# Designing a minibinder against a Laribacter DUF306 domain-containing protein

Target, the DUF306 domain-containing protein from Laribacter: MFKLSSLMLAAATSLLVTACATPGGQVASPLPQGKWSGPDGLTLMILDGQLYATTPCVKFGGPVGMQDGRLVTGSLMRTELGCQTHEAAAENALVGFFESSPAILRSGQNAMTLSSGTASMSFTRAPM

Starting binder: PPTISEAELRALLRRFREEIGGPGVADDVIFFLQVLRRQFALTRRQRRLFRRALREARREAAQ

Folding the sequences together gives this model.
Amino acid sequence: MFKLSSLMLAAATSLLVTACATPGGQVASPLPQGKWSGPDGLTLMILDGQLYATTPCVKFGGPVGMQDGRLVTGSLMRTELGCQTHEAAAENALVGFFESSPAILRSGQNAMTLSSGTASMSFTRAPM
Amino acid sequence: PPTISEAELRALLRRFREEIGGPGVADDVIFFLQVLRRQFALTRRQRRLFRRALREARREAAQ
């Protein structure tokens, strides 16, 4: 009687929360302002429409906004003196990840995940 | 690139200094001021504000 498919139908209708775009428009979700700690020593700061990011070997930043629940950057400027040669692919992948307009998945006030569909990064809020 | 008013720019630079500034991060401050400067079409007076902020950051980096 109570089939798993009935529960899945109820869960599918609950996905209206994830698609909380207004009829005829987008739900304006705020940028995840503040300082965030990510993987591998990545520190991210989002302040006043600007993204500032550092790792132990590279800095990058530029304008940032949000569209359709995604973090949208302009072209990111990065330091000329980057990571060592053996880390260059990882450095390029990191900057490219942010330029890919990853989706913002918030978990309360102090955690978020950025997801590009092929990669994701989890962040926790850092003290200022 | 978009313009910014004098009042908005002064507030932005103040917030930036409060949230990012300090002697332990002087090289970060220098780089991010250059990032921020490139976001706007600046007047001559506004460019002077950025040059002052950069000089202060470079002075702190030398300490």

All structures and binding outcomes described here are computed predictions, not measurements.

## 1. Gly24Thr

Replacing the binder's loop residue Gly24 with threonine makes predicted binding much stronger than in the starting design. Neither residue keeps a steady contact with the target, so the effect is probably indirect, perhaps through a less flexible loop.

Elsewhere, binder Leu12 gains contact with target Leu47, and binder Phe16 and Glu19 both reach target Met45. Packing is lost between binder Glu19, Asp28 and Phe32 and target Leu47, Lys59 and Ala53, respectively. This design becomes the baseline.

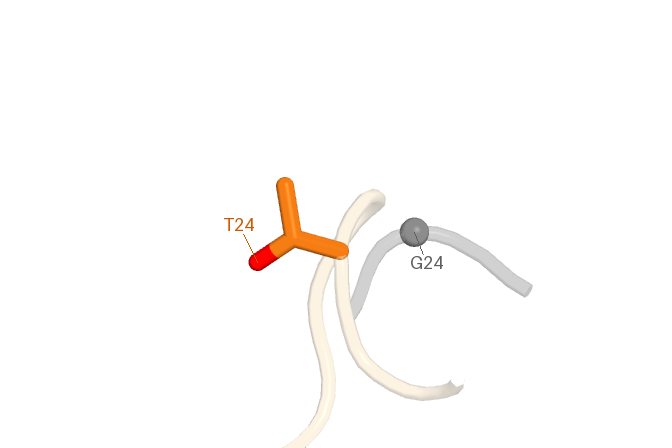
Gly24Thr, with the old residue in gray and the new one in orange; target residues are blue in close-ups, but none is near enough to appear here. Here and below, any dashes link polar atoms that lie close in one sampled model; the text follows the consensus of the predictions, so the two can differ.

## 2. Phe16Ser and Phe31Asp

With Phe16Ser in the binder's first helix and Phe31Asp in its second, the design scores far below the baseline. Phe16 normally rests against target Met45 and Tyr52, while Phe31 lies among target Tyr52, Lys59, Phe60 and the loop from Met77 to Thr79.

The altered binder cannot be placed reliably on the target. Small polar side chains probably cannot supply the packing of the rings, though the cost of each replacement is unknown. Both phenylalanines stay.

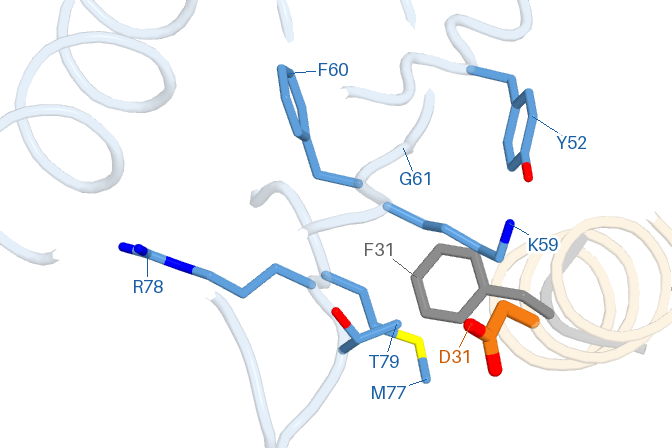
Phe31Asp laid onto the earlier design's pose, with target Tyr52, Lys59, Phe60, Gly61, Met77, Arg78 and Thr79.

## 3. Ile20Met and Leu49Tyr

Ile20Met and Leu49Tyr together are favored by the calculation. In the first helix, Met20 keeps isoleucine's backbone hydrogen bond with target Lys35 and its packing against target Met45 and Tyr52, and it also reaches target Thr43. Binder position 49, in the third helix, has no lasting target contact as either leucine or tyrosine.

Methionine's longer, flexible side chain offers a plausible explanation, but the gain belongs to the pair. Both replacements join Thr24 in the baseline.

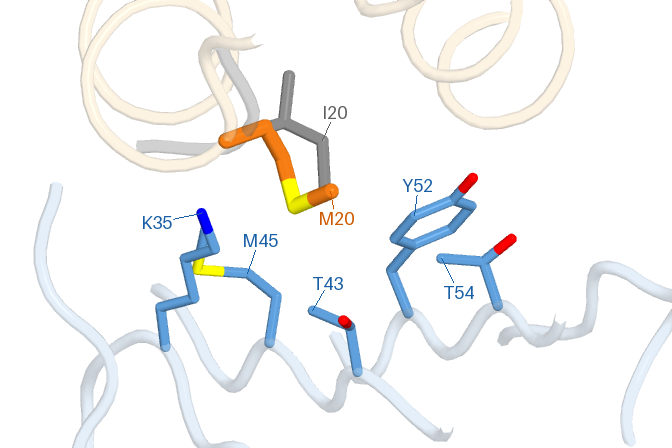
Ile20Met beside target Lys35, Thr43, Met45, Tyr52 and Thr54.

## 4. Phe16Ile and Asp28Trp

Combining Phe16Ile with Asp28Trp leaves predicted binding much weaker. In the baseline, Phe16 covers target Met45 and Tyr52. Asp28, in the second helix, touches and hydrogen-bonds to the same tyrosine and forms a salt bridge with target Lys59.

The new complex is too uncertain to give contacts. Isoleucine lacks the broad face of a ring, and tryptophan puts bulk where a negative charge was, so either could be responsible. Neither is kept.

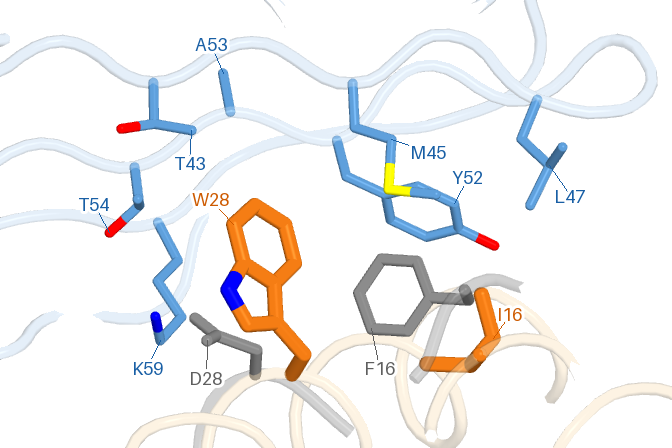
Phe16Ile and Asp28Trp, with target residues including Met45, Leu47, Tyr52 and Lys59.

## 5. Glu19Thr

Glu19Thr, in the first helix, scores about level with the baseline. Glutamate touches target Met45, and threonine keeps that contact while adding target Gly34 and Lys35. The extra contacts bring no evident benefit, and the negative charge appears dispensable here. The baseline retains Glu19.

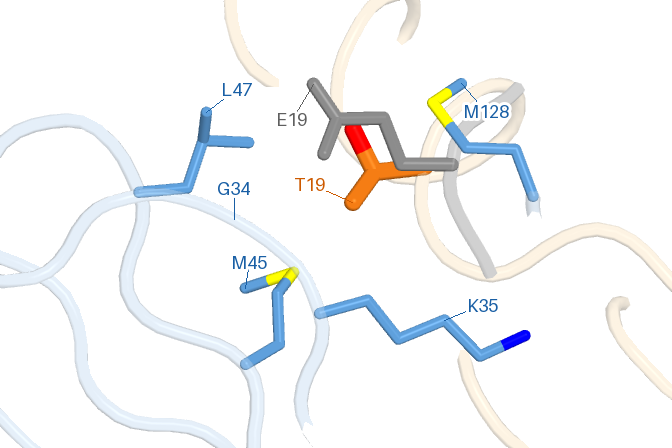
Glu19Thr near target Gly34, Lys35, Met45, Leu47 and Met128.

## 6. Leu12Ile

The replacement Leu12Ile leaves predicted binding essentially unchanged. From the first helix, leucine lies against target Leu47 and Asp48, whereas isoleucine, which branches closer to the backbone, meets only Asp48. This position seems to tolerate a modest change in hydrophobic shape. With nothing gained, Leu12 stays.

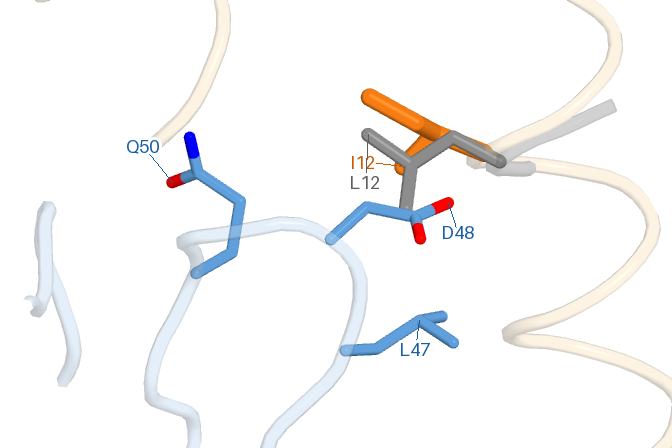
Leu12Ile beside target Leu47, Asp48 and Gln50.

## 7. Val35Trp

Val35Trp, in the second helix, is strongly disfavored by the calculation. Valine sits over target Gly61 and Gly62, a stretch of strand whose lack of side chains lets a helix come close. Tryptophan touches both glycines and also target Tyr52.

Contacts shift across the interface. Binder Glu19, Asp28 and Phe32 gain target Leu47, Thr54 and Tyr52, respectively, but binder Phe16 leaves target Met45, and binder Met20 loses target Thr43 and the hydrogen bond with target Lys35. The large ring probably disturbs how the binder is seated. Val35 is retained.

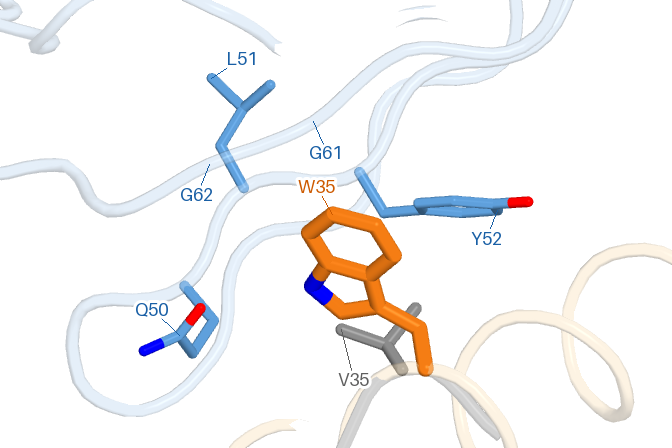
Val35Trp with the old binder laid onto the new pose, showing target Gln50, Leu51, Tyr52, Gly61 and Gly62.

## 8. Met20Tyr

The design carrying Met20Tyr scores below the baseline. Tyrosine preserves the backbone hydrogen bond with target Lys35 and the contacts with target Thr43, Met45 and Tyr52. It also touches and hydrogen-bonds to target Thr54, while binder Phe32 picks up target Tyr52.

These contacts do not explain the decline. A rigid ring may fit less comfortably than methionine, which remains in place.

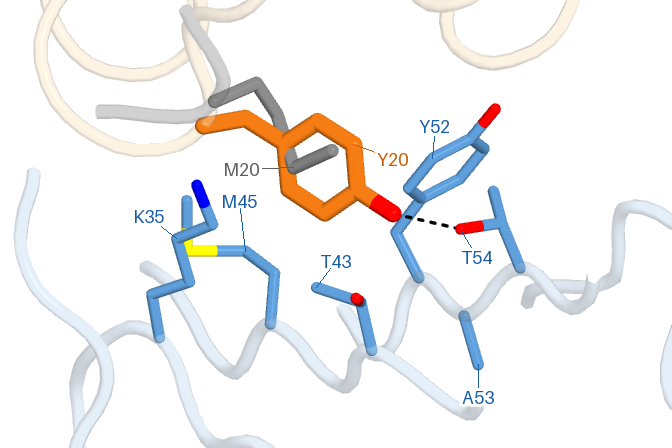
Met20Tyr among target Lys35, Thr43, Met45, Tyr52, Ala53 and Thr54.

## 9. Leu36Phe

With Leu36Phe, predicted binding is far weaker. Leucine, in the second helix, rests against target Gln50, and the phenylalanine design has no dependable placement on the target. Since both side chains are hydrophobic, size or shape is the likelier problem: there may be too little room for a ring. The baseline keeps Leu36.

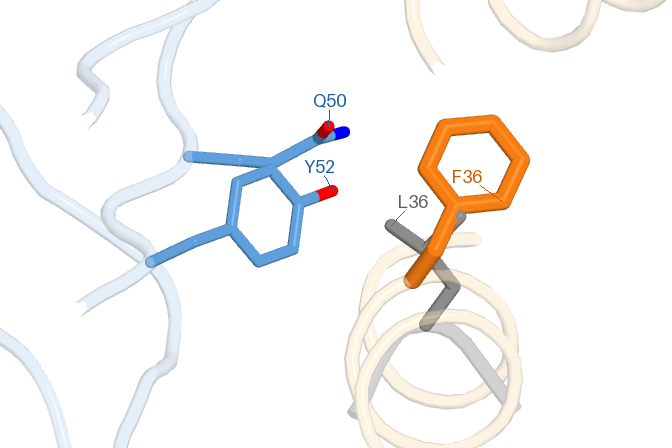
Leu36Phe next to target Gln50 and Tyr52.

## 10. Phe32Ser

Phe32Ser, also in the second helix, scores far below the baseline. Phenylalanine's only steady partner on the target is Gln50, yet with serine the calculation finds no trustworthy complex. The ring may fill space at the interface or support the binder's own fold, and serine is also a poorer helix former. A residue with sparse contacts can evidently matter a great deal, and Phe32 stays.

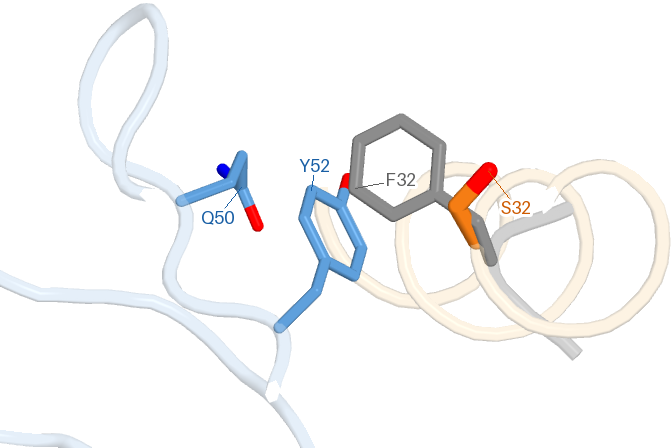
Phe32Ser with target Gln50 and Tyr52.

## 11. Gln34Pro

The replacement Gln34Pro is heavily disfavored by the calculation. Glutamine touches target Met77; with proline, the binder's position becomes uncertain. Proline lacks the backbone amide hydrogen needed within a helix, so it probably distorts the second helix, which also presents binder Phe31, Phe32 and Val35 to the target. It is not carried forward.

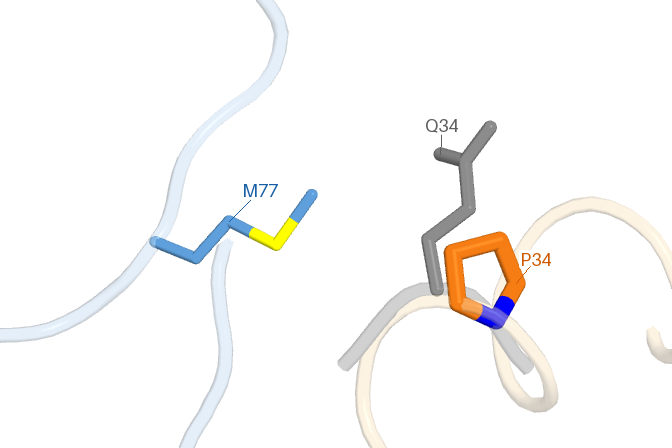
Gln34Pro laid onto the earlier design's pose, beside target Met77.

## 12. Glu19Ile and Val25Leu

Glu19Ile paired with Val25Leu scores about the same as the baseline. Ile19 keeps glutamate's contact with target Met45 and adds target Lys35 and Leu47. Binder position 25, in the second helix, has no consistent target partner before or after.

Binder Phe32 gains target Met45 and Tyr52, while binder Leu12 loses target Asp48 and binder Val35 loses target Gly62. Position 19 again looks tolerant, although the two replacements could be offsetting each other. Neither is adopted.

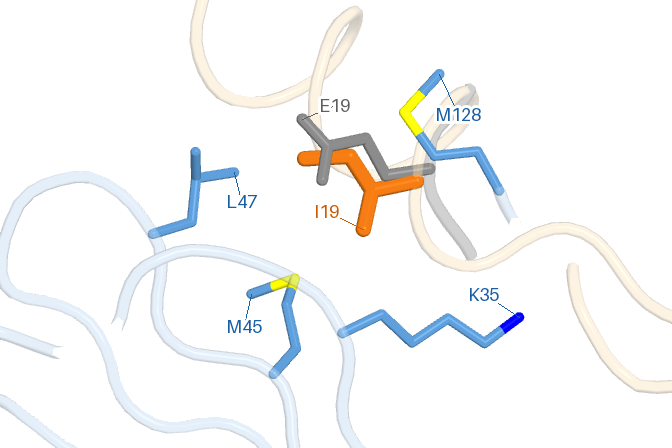
Glu19Ile with the old binder laid onto the new pose, showing target Lys35, Met45, Leu47 and Met128.

## 13. Phe16Trp

Phe16Trp makes predicted binding much weaker. Tryptophan retains phenylalanine's contacts with target Met45 and Tyr52 and spreads onto target Leu47 and Gln50. Its neighbors on the first helix lose ground, however: Leu12 parts from target Leu47, and Met20 loses target Thr43 and the backbone hydrogen bond with target Lys35.

The larger ring plausibly keeps the rest of the helix from settling against the target. Phe16 remains in the baseline.

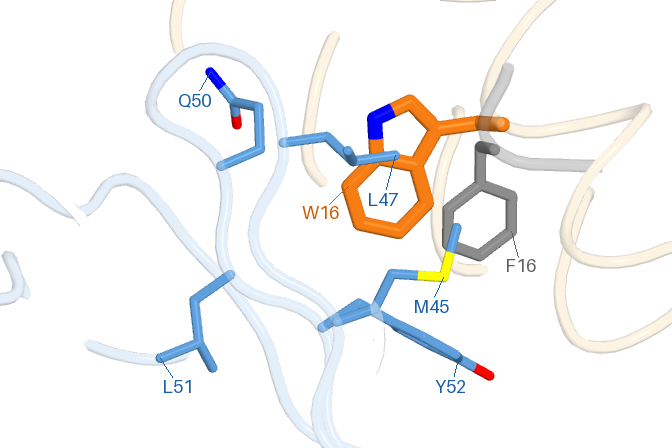
Phe16Trp among target Met45, Leu47, Gln50, Leu51 and Tyr52.

## 14. Asp28Tyr and Phe32Ile

Together, Asp28Tyr and Phe32Ile score far below the baseline. Tyr28 lies against target Thr54 and Lys59, but lacks aspartate's salt bridge to that lysine and its hydrogen bond and packing with target Tyr52. Ile32 meets target Tyr52, whereas phenylalanine meets target Gln50. Binder Phe16 gains target Leu47, and binder Met20 loses target Tyr52.

Losing the polar interactions at position 28 could account for the drop, as could losing the ring at position 32. Both replacements are discarded.

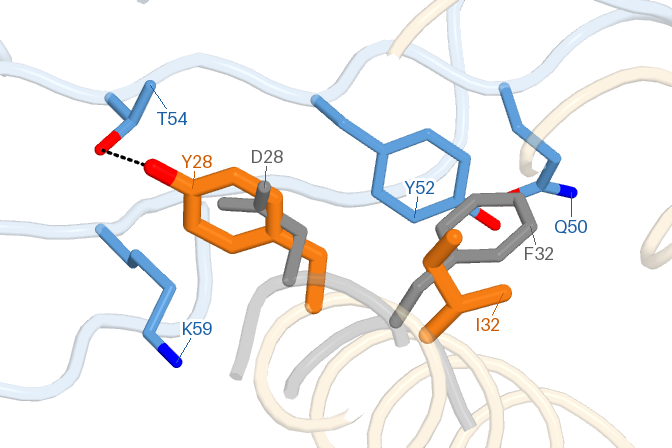
Asp28Tyr and Phe32Ile with target Gln50, Tyr52, Thr54 and Lys59.

## 15. Met20Glu

Met20Glu is strongly disfavored by the calculation. Glutamate keeps the backbone hydrogen bond with target Lys35 and the contact with target Met45, but no longer touches target Thr43 or Tyr52. Elsewhere, binder Phe16 gains target Leu47, binder Glu19 forms a backbone hydrogen bond with target Lys35, and binder Leu12 loses target Asp48.

A carboxylate is costly to remove from water and probably suits this largely nonpolar patch poorly. Met20 is kept.

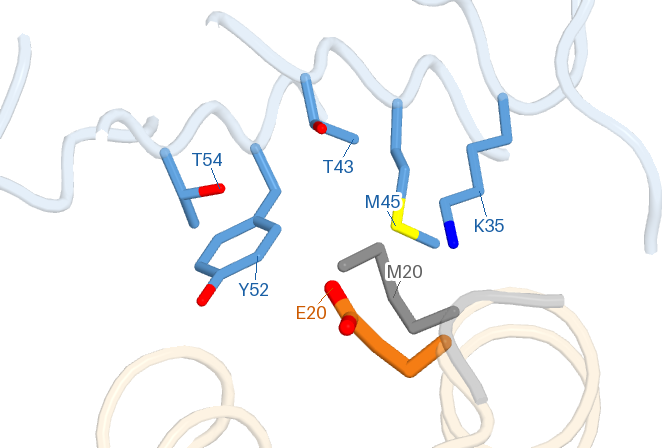
Met20Glu near target Lys35, Thr43, Met45, Tyr52 and Thr54.

## 16. Arg15Met and Gln34Asn

With Arg15Met and Gln34Asn, predicted binding is far weaker. Arg15, in the first helix, leans on target Leu47 and forms a salt bridge with target Asp48; methionine touches Asp48 but has no charge to pair with it. The shorter Asn34 only grazes target Met77, against which glutamine rests. Binder Met20 also loses target Thr43 and Tyr52.

The missing salt bridge is a reasonable suspect, but its effect cannot be separated from the shortening at position 34. The baseline is unchanged.

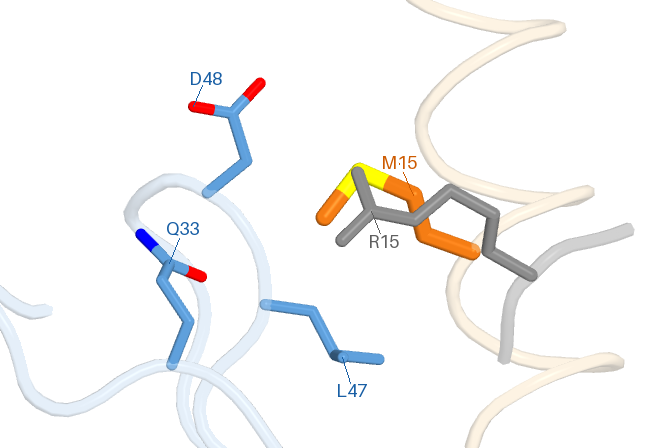
Arg15Met beside target Gln33, Leu47 and Asp48.

## 17. Met20Ile and Arg38Leu

The combination of Met20Ile and Arg38Leu scores below the baseline. Returning to isoleucine gives up target Thr43 while preserving the interactions with target Lys35, Met45 and Tyr52. In the second helix, Leu38 touches target Met77 as arginine does, but binder Gln34 loses its contact with that methionine.

The result agrees with a preference for methionine at position 20, although, as in design 3, a second replacement prevents a firm assignment. Neither is kept.

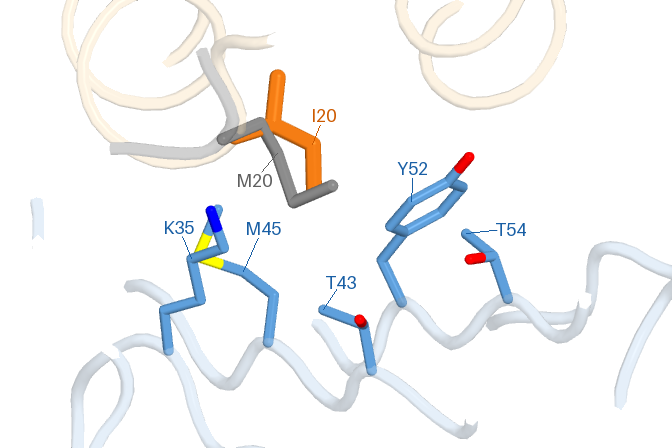
Met20Ile with target Lys35, Thr43, Met45, Tyr52 and Thr54.

## What the predictions favor

The best design overall is design 3, which carries Gly24Thr, Ile20Met and Leu49Tyr and scores far above the starting binder.

Final binder: PPTISEAELRALLRRFREEMGGPTVADDVIFFLQVLRRQFALTRRQRRYFRRALREARREAAQ

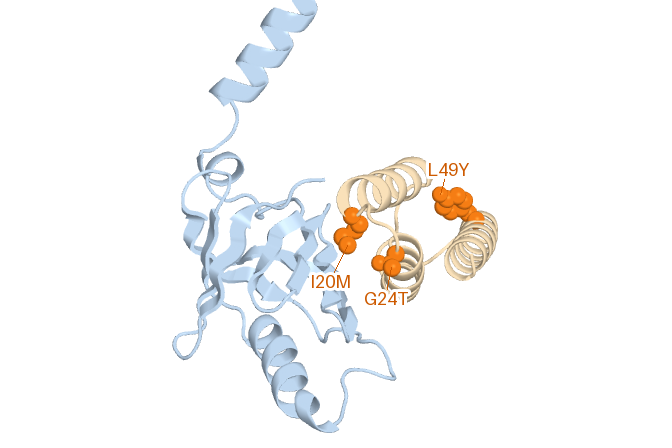
The final complex, with the target in pale blue, the binder in pale orange and the side chains from Gly24Thr, Ile20Met and Leu49Tyr as orange spheres.

The predictions favor two helices laid across the target's strands, with closely fitted hydrophobic side chains around target Met45 and Tyr52. On the binder's first helix, this means phenylalanine at position 16 and a flexible, nonpolar residue at 20, where methionine scores above tyrosine and far above glutamate. On the second, it means Phe32 and Leu36 against target Gln50, and a compact Val35 over target Gly61 and Gly62. Away from the interface, threonine is strongly favored over glycine at binder position 24.

The favored design also nests binder Phe31 between the target's strands and its Met77 loop, and pairs binder Arg15 with target Asp48 and binder Asp28 with target Lys59 and Tyr52. The ring and both charges look worth keeping, though each is changed only alongside another replacement. Binder position 19 appears permissive, and position 12 accepts isoleucine.

The calculation disfavors larger rings at binder positions 16, 35 and 36, a negative charge at 20, serine at 32 and proline at 34. Added contacts alone are a poor guide: the tryptophans at 16 and 35 each touch more of the target, yet other binder residues lose their partners and predicted binding is much weaker.